The target is a putative beta-lactamase-inhibitor-like, PepSY-like domain-containing protein from Sphingobacterium: MVSNRNFPKAKKVDWELKGNVYEAEFETGLFGIDQEAWFQHNGKLLRYKTEINKRELPKSVLNRVKRDFPGYRIEDAKKITAEQKVSYAFEVKSRKEEWKLVLDPQGNVLTKVRD

The starting design is a 94-residue helical minibinder: MTLEEQKKLIREVFEEMAELPDEEVNAFAEKKKNERMARVPEKEWPLIVILYIMMLEFRKELKEKGMMSEEEIDKVAQLLIDFFEENLKRLLAV

Co-folded model of the target and the binder:
Amino acid sequence: MVSNRNFPKAKKVDWELKGNVYEAEFETGLFGIDQEAWFQHNGKLLRYKTEINKRELPKSVLNRVKRDFPGYRIEDAKKITAEQKVSYAFEVKSRKEEWKLVLDPQGNVLTKVRD
Amino acid sequence: MTLEEQKKLIREVFEEMAELPDEEVNAFAEKKKNERMARVPEKEWPLIVILYIMMLEFRKELKEKGMMSEEEIDKVAQLLIDFFEENLKRLLAV
């Protein structure tokens, strides 16, 4: 009677305990959205990182990228939530170089690392 | 708490989360997560935390895509149940 599977098979999750913090990687959503979570043993979520579409980036973030990296492509955008603070991580790429950036919602650069 | 009771609880919680307003759902999920953690051994707690994160993310996706029919909610609930059962069995296997 189970001839139709409308969803993929259940996915295995692994986690690691580093010090007092669990780190977990898993997928959610019907299309497999990558998630990373950091939480304490008691279940307190410390940090959560999820894939997003670049359309979900705030205008201030997009404007900063246009200013500092004109003509670069934005790839691999993620939203990071840590103790109610939000930031956005992504790559900006041209033919010659790639940068990994983290910006806050106001477009301030928190980290900038050349690949 | 038996596996079948846990599976039934997953369905019930997710179905209720689907009906709640966005502003209420995080507090509801946190309460249910904590209630469940109190009823199972601590080795299962990481899986439960991940399960409830997944519930919130699936609910968000369904609402964003307008996929809130009873059939669609039921299918996601079953996916969550299958995920939980598979990983609980692996966690408990020694």

The site is a sheet and its surrounding loops. The binder's helix 3 lies across the target's Trp15, Phe26, Phe39 and Tyr48, reaching from the His41–Gly43 loop to the Gly29–Phe31 loop. Helix 4 follows the target's Phe7–Val13 stretch. All structures and binding effects here are computed and would need confirming by experiment. Each variant makes substitutions in the running best, initially the starting design, and is compared with it.

Pro46→Leu, Leu79→Val and Asn87→Gln together are predicted to weaken binding greatly. Pro46 originally rests against the target's Trp15, Tyr22 and Phe39, Leu79 meets its Phe7, and Asn87 hydrogen-bonds to the backbone of its Lys11 and Val13. A longer amide might overshoot those backbone partners, but the variant has no reliable pose and the blame cannot be assigned.

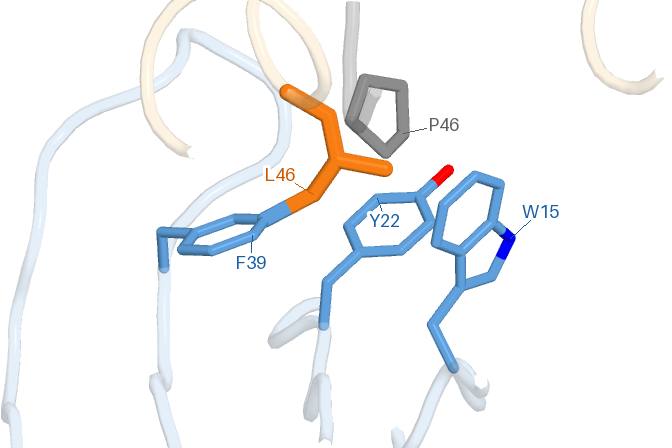
Pro46→Leu beside Trp15, Tyr22 and Phe39, with the old side chain gray, the new one orange and target residues blue. Each close-up shows one of several predicted models, with close polar atoms joined by dashes; a bond that most other predictions lack is treated as absent in the text.

With Val49→Tyr, in helix 3, the design is far less likely to bind, by the model. Tyrosine keeps valine's contact with the target's Phe39 and also reaches its Leu45, but the binder's Lys33, Met37 and Trp45 lose contacts with the His41–Gly43 loop. The ring may be too bulky for this end of the interface to settle.

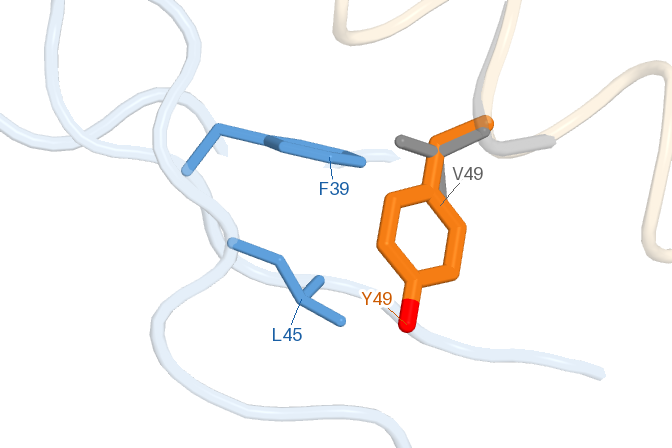
Val49→Tyr near the target's Phe39 and Leu45, with the old binder laid onto the new pose.

Ile53→Ser is predicted to destabilize the complex severely. Isoleucine sits in the middle of helix 3 against the target's Phe26 and Tyr48, and with serine the model finds no convincing placement. A small polar side chain probably leaves this aromatic patch uncovered.

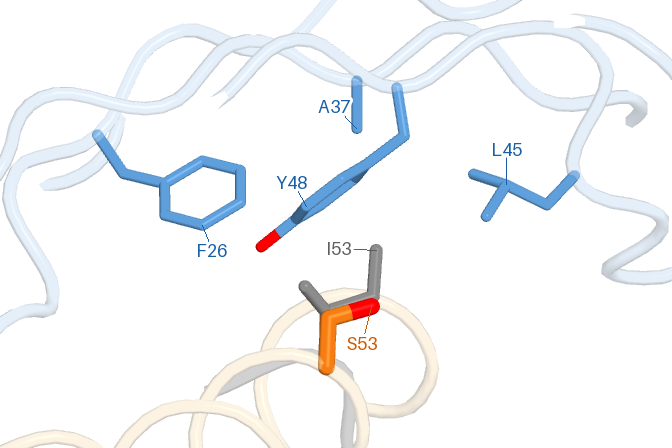
Ile53→Ser with the target's Phe26, Ala37, Leu45 and Tyr48.

Trp45→His, Ile53→Met and Met54→Asp are jointly predicted to strengthen binding, and this variant becomes the running best. His45 gives up tryptophan's contact with the target's His41 but hydrogen-bonds to the Asn42 backbone. Met53 keeps the packing against Phe26 and Tyr48. Asp54 leaves the target's Phe26, stays against Thr28 and hydrogen-bonds to the Gly29 backbone. Polar groups may suit the exposed loop backbone better than large hydrophobic ones, though the pose also shifts and no single substitution can take the credit.

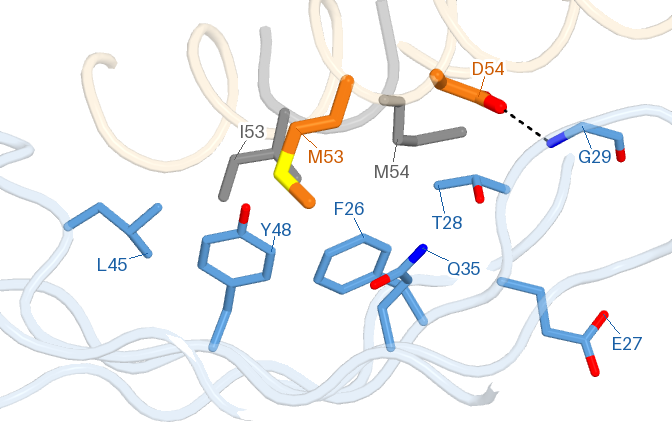
Ile53→Met and Met54→Asp among the target's Phe26, Thr28, Gly29 and Tyr48.

Ile50→Val with Val94→Leu leaves predicted binding about the same, and neither is kept. The shorter residue 50 still meets the target's Val13 and Phe26 but no longer Trp15 or Phe39, and Leu94, at the binder's tip, loses its hold on Trp15. As the pose shifts, the binder's Lys33 and Met37 regain contacts near the target's Gly43, which may compensate.

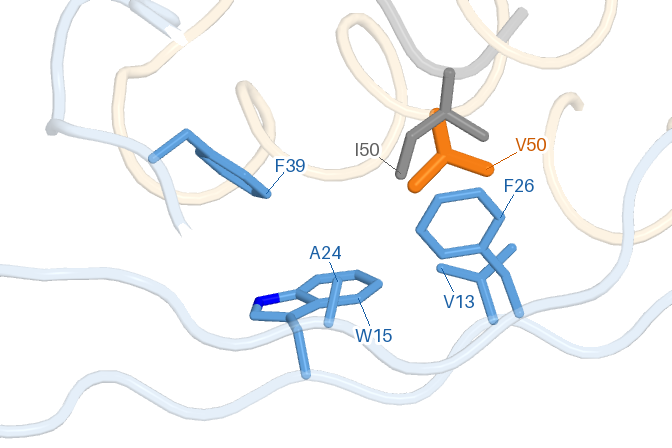
Ile50→Val with the target's Val13, Trp15, Phe26 and Phe39.

Phe58→Asn is predicted to diminish binding sharply. The phenyl ring lies against the target's Gly29 and Leu30, whereas asparagine only grazes that loop. The binder shifts, and its Glu61 loses a hydrogen bond to the Leu30 backbone. In this design, the ring appears to help hold helix 3 against the loop.

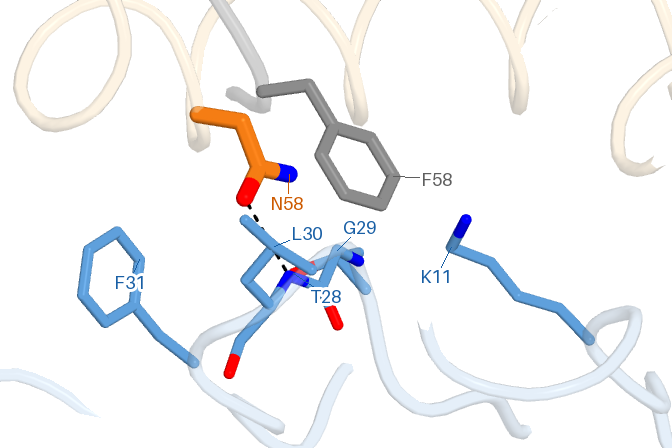
Phe58→Asn beside the target's Gly29, Leu30 and Phe31.

Combining Leu47→Phe, Glu61→Ala and Arg90→Lys makes binding much less likely, by the model. Phe47 meets the target's Trp15, as leucine does. Ala61 cannot reproduce glutamate's packing along the target's Gly29–Phe31 or its hydrogen bond to the Leu30 backbone. Lys90 loses arginine's contact with the target's Lys12 and its hydrogen bond to the Val13 backbone. Either lost anchor could matter, and their effects are not separated.

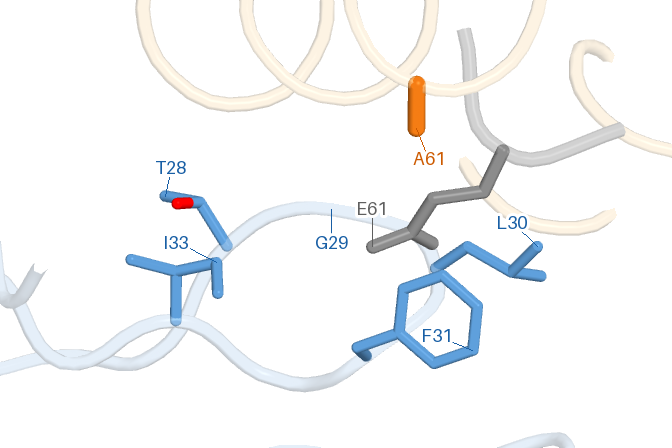
Glu61→Ala next to the target's Gly29, Leu30 and Phe31.

A large weakening of binding is predicted for Ile50→Arg with Glu86→Trp, and no dependable pose emerges. Ile50 nestles among the target's Val13, Trp15, Phe26 and Phe39, while Glu86 has no persistent partner in the running best. Burying a long, charged side chain in that hydrophobic cluster is the likelier cause, although tryptophan could contribute.

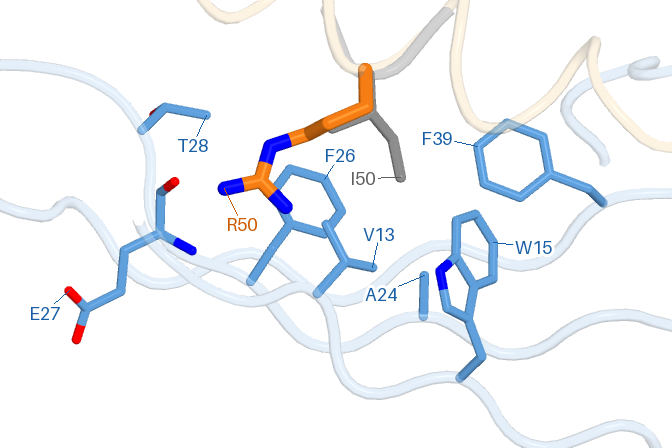
Ile50→Arg near the target's Val13, Trp15, Phe26 and Phe39, with the variant laid onto the earlier design's pose.

Glu57→Gln, Glu61→Ile and Asp82→Leu are predicted to destabilize the complex markedly. Residue 57 stays on the target's Thr28 but trades Gly29 and Ile33 for Gln35. Ile61 meets the target's Phe31 and Ile33 but cannot hydrogen-bond through its side chain, and Leu82 is as peripheral as the aspartate it replaces. This variant and the one with Ala61 both lose the bond to the target's Leu30 backbone, which suggests, without proving, that Glu61 matters.

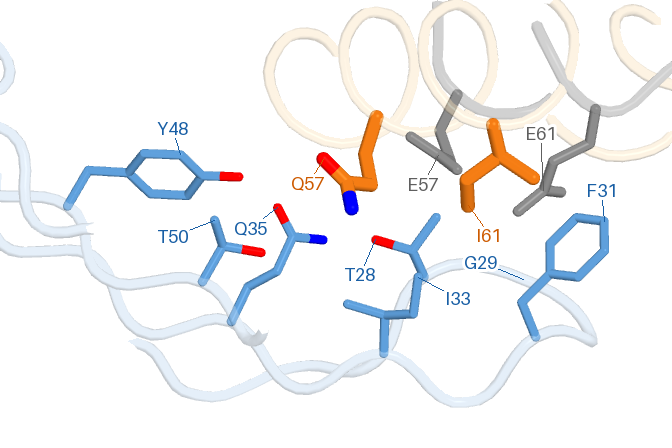
Glu61→Ile and Glu57→Gln with the target's Thr28, Phe31, Ile33 and Gln35.

His45→Asn makes no appreciable difference to predicted binding, so histidine stays. Both residues lie against the target's Asn42 and hydrogen-bond to its backbone. Either polar side chain seems able to do this job at the start of helix 3.

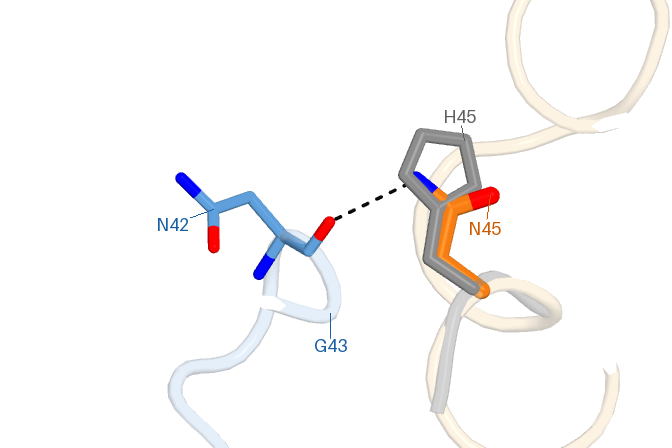
His45→Asn beside the target's Asn42 and Gly43.

Lys65→Leu is predicted to boost binding and joins the running best. Both side chains, at the far end of helix 3, contact the target's Phe31. Leucine plausibly offers the ring a better nonpolar surface than a flexible, charged lysine does. The gain comes even though the binder's Leu91 loses contact with the target's Trp15.

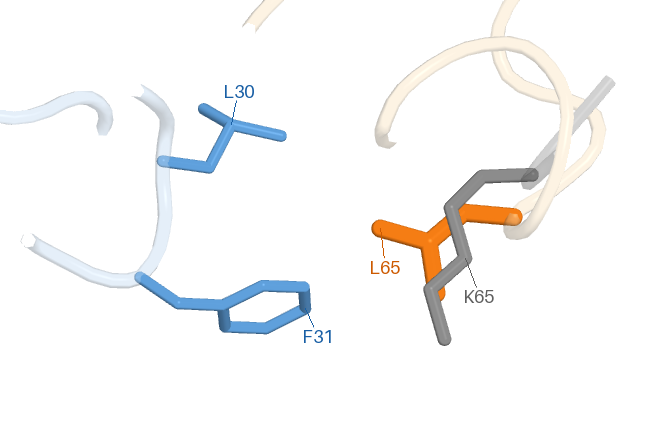
Lys65→Leu with the target's Leu30 and Phe31.

With Asp54→Ser, Glu57→Gln and Asp82→Gln, the design is about as likely to bind as before, by the model, and the set is not adopted. Ser54 hydrogen-bonds to the target's Thr28 in place of aspartate's bond to the Gly29 backbone. Gln57 leaves Gly29 but adds a hydrogen bond to the target's Gln35, and Gln82 has no lasting contact. The polar interactions here seem open to rearrangement.

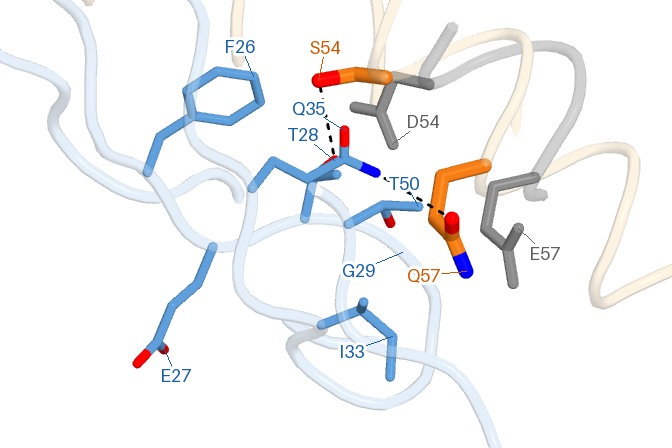
Glu57→Gln and Asp54→Ser near the target's Thr28, Gly29, Ile33 and Gln35.

Glu57→Gln paired with Phe58→Asn is predicted to stabilize the complex, and both pass into the running best. Gln57 keeps glutamate's contacts with the target's Thr28, Gly29 and Ile33. Asn58 touches Gly29 but gives up the ring's contacts with Pro8 and Leu30. Farther away, the binder's Lys33 gains a hydrogen bond to the target's Gly43, and its Glu42 and His45 bond to His41.

Those distant bonds also appear in the preceding variant, so the contacts do not fully explain the gain. Phe58→Asn alone carries a heavy predicted cost in the earlier design. Here it has Gln57 and Leu65 nearby, and either might make the ring dispensable.

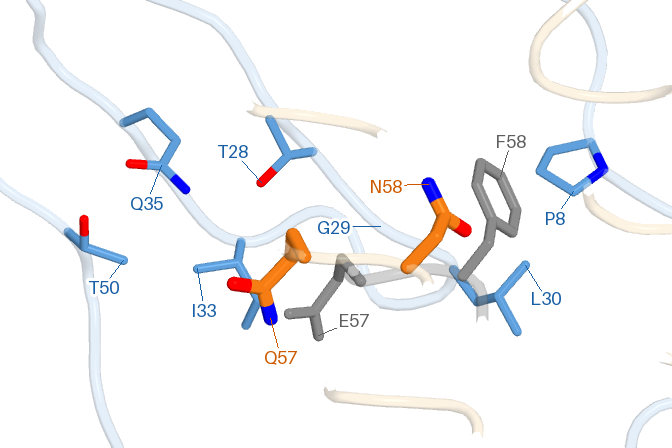
Glu57→Gln and Phe58→Asn with the target's Pro8, Thr28, Gly29, Leu30 and Ile33.

Predicted binding is essentially unchanged by Asp82→Ser, which is not retained. Both side chains, on helix 4, merely brush the target's Ala10, so the charge here seems to matter little.

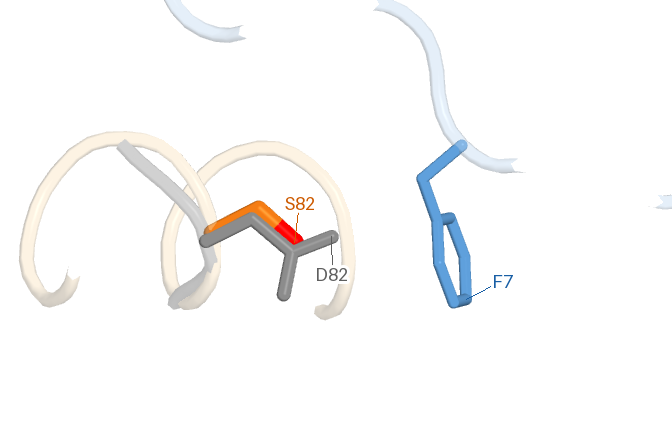
Asp82→Ser with the target's Phe7.

Leu79→Met is also predicted to be neutral, and leucine remains. Methionine preserves the contact from helix 4 to the target's Phe7 and extends to Pro8 and Leu30. The wider reach brings no evident benefit, perhaps because a more flexible side chain costs more to hold still.

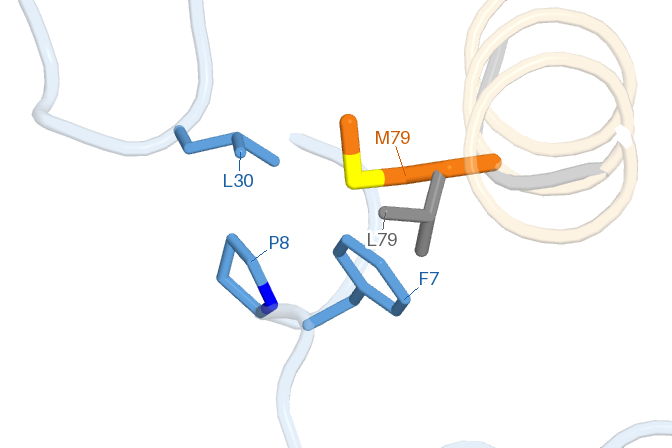
Leu79→Met beside the target's Phe7, Pro8 and Leu30.

Met37→Ala with Met53→Ile is predicted to diminish binding drastically, leaving no trustworthy pose. Met37, on helix 2, only skims the target's Asn42 and Gly43, whereas Met53 spans its Phe26, Gln35, Ala37, Leu45 and Tyr48. A shorter, branched side chain may no longer fill that space. However, the starting design does adopt a pose with Ile53, so any such preference would depend on context, and the loss of Met37 may contribute.

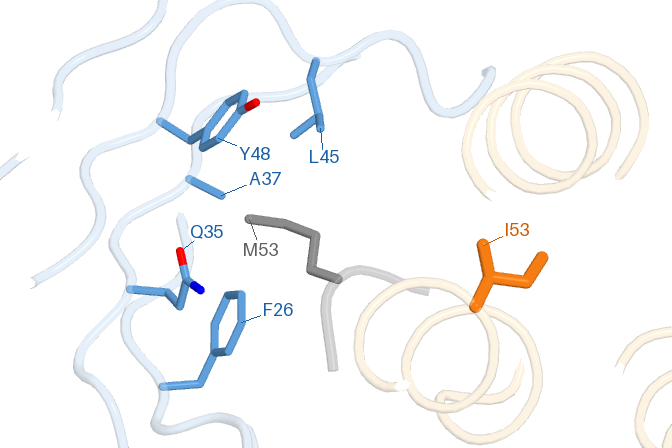
Met53→Ile among the target's Phe26, Gln35, Ala37, Leu45 and Tyr48, with the variant laid onto the earlier design's pose.

Arg36→Gln has little effect on predicted binding and is not carried forward. Neither residue makes a sustained contact with the target from this spot on helix 2, which probably explains the tolerance.

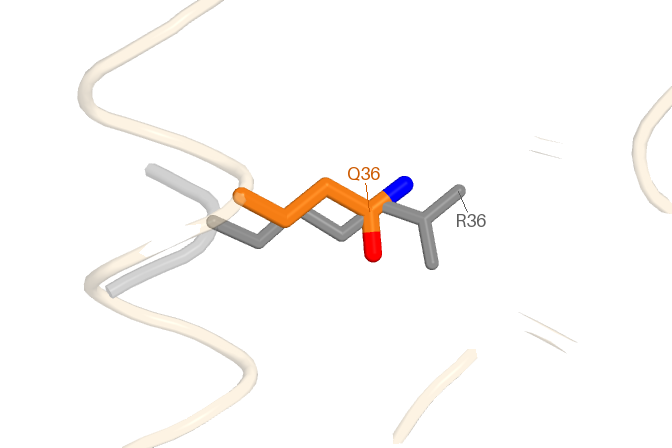
Arg36→Gln, with no target residue close enough to be drawn.

Glu86→Phe leaves the complex about as stable, by the model, so glutamate stays. From helix 4, glutamate touches the target's Ala10, and the ring also covers Lys11 and Lys12. These polar neighbors probably offer little reward for extra hydrophobic surface. The tolerance of a ring here adds to the suspicion that Arg50, more than Trp86, is behind their joint predicted loss.

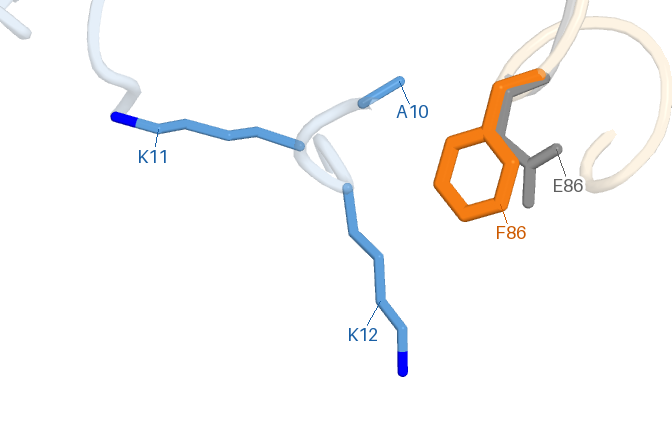
Glu86→Phe against the target's Ala10, Lys11 and Lys12.

The best design overall carries Trp45→His, Ile53→Met, Met54→Asp, Glu57→Gln, Phe58→Asn and Lys65→Leu. It has a confidently modelled interface and is predicted to bind far better than the starting design.

Its sequence is: MTLEEQKKLIREVFEEMAELPDEEVNAFAEKKKNERMARVPEKEHPLIVILYMDMLQNRKELKELGMMSEEEIDKVAQLLIDFFEENLKRLLAV

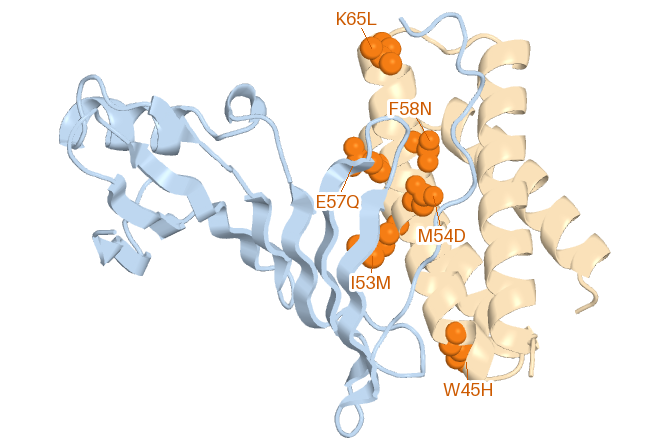
The whole final complex, with the target pale blue, the binder pale orange and the side chains that differ from the start as orange spheres.

The predictions favor a binder whose helix 3 presents a hydrophobic center. Pro46, Leu47, Val49 and Ile50 cover the target's Trp15, Phe26 and Phe39, and Met53 reaches across Phe26, Leu45 and Tyr48. Position 49 appears to need a compact side chain, position 50 an aliphatic one, and position 53 a substantial nonpolar one. At the far end, leucine at 65 suits the target's Phe31.

Around that center, the model favors polar side chains that can hydrogen-bond to the target's loops: histidine or asparagine at 45, aspartate or possibly serine at 54, and glutamate at 61. Gln57 and Asn58 are favored as a pair, with Leu65 present. On helix 4, leucine or methionine at 79 covers the target's Phe7, and Asn87 is worth keeping for its bonds to the Lys11 and Val13 backbone, though it is never changed alone. Positions 36, 82 and 86 look permissive.

The predictions argue against a bulky ring at 49, a buried charge at 50, a small polar residue at 53, and removing Phe58 without the accompanying changes nearby. Nonpolar replacements for Glu61 are also suspect. Touching more of the target is not enough on its own, as Tyr49, Met79 and Phe86 each add contacts without a predicted gain in binding.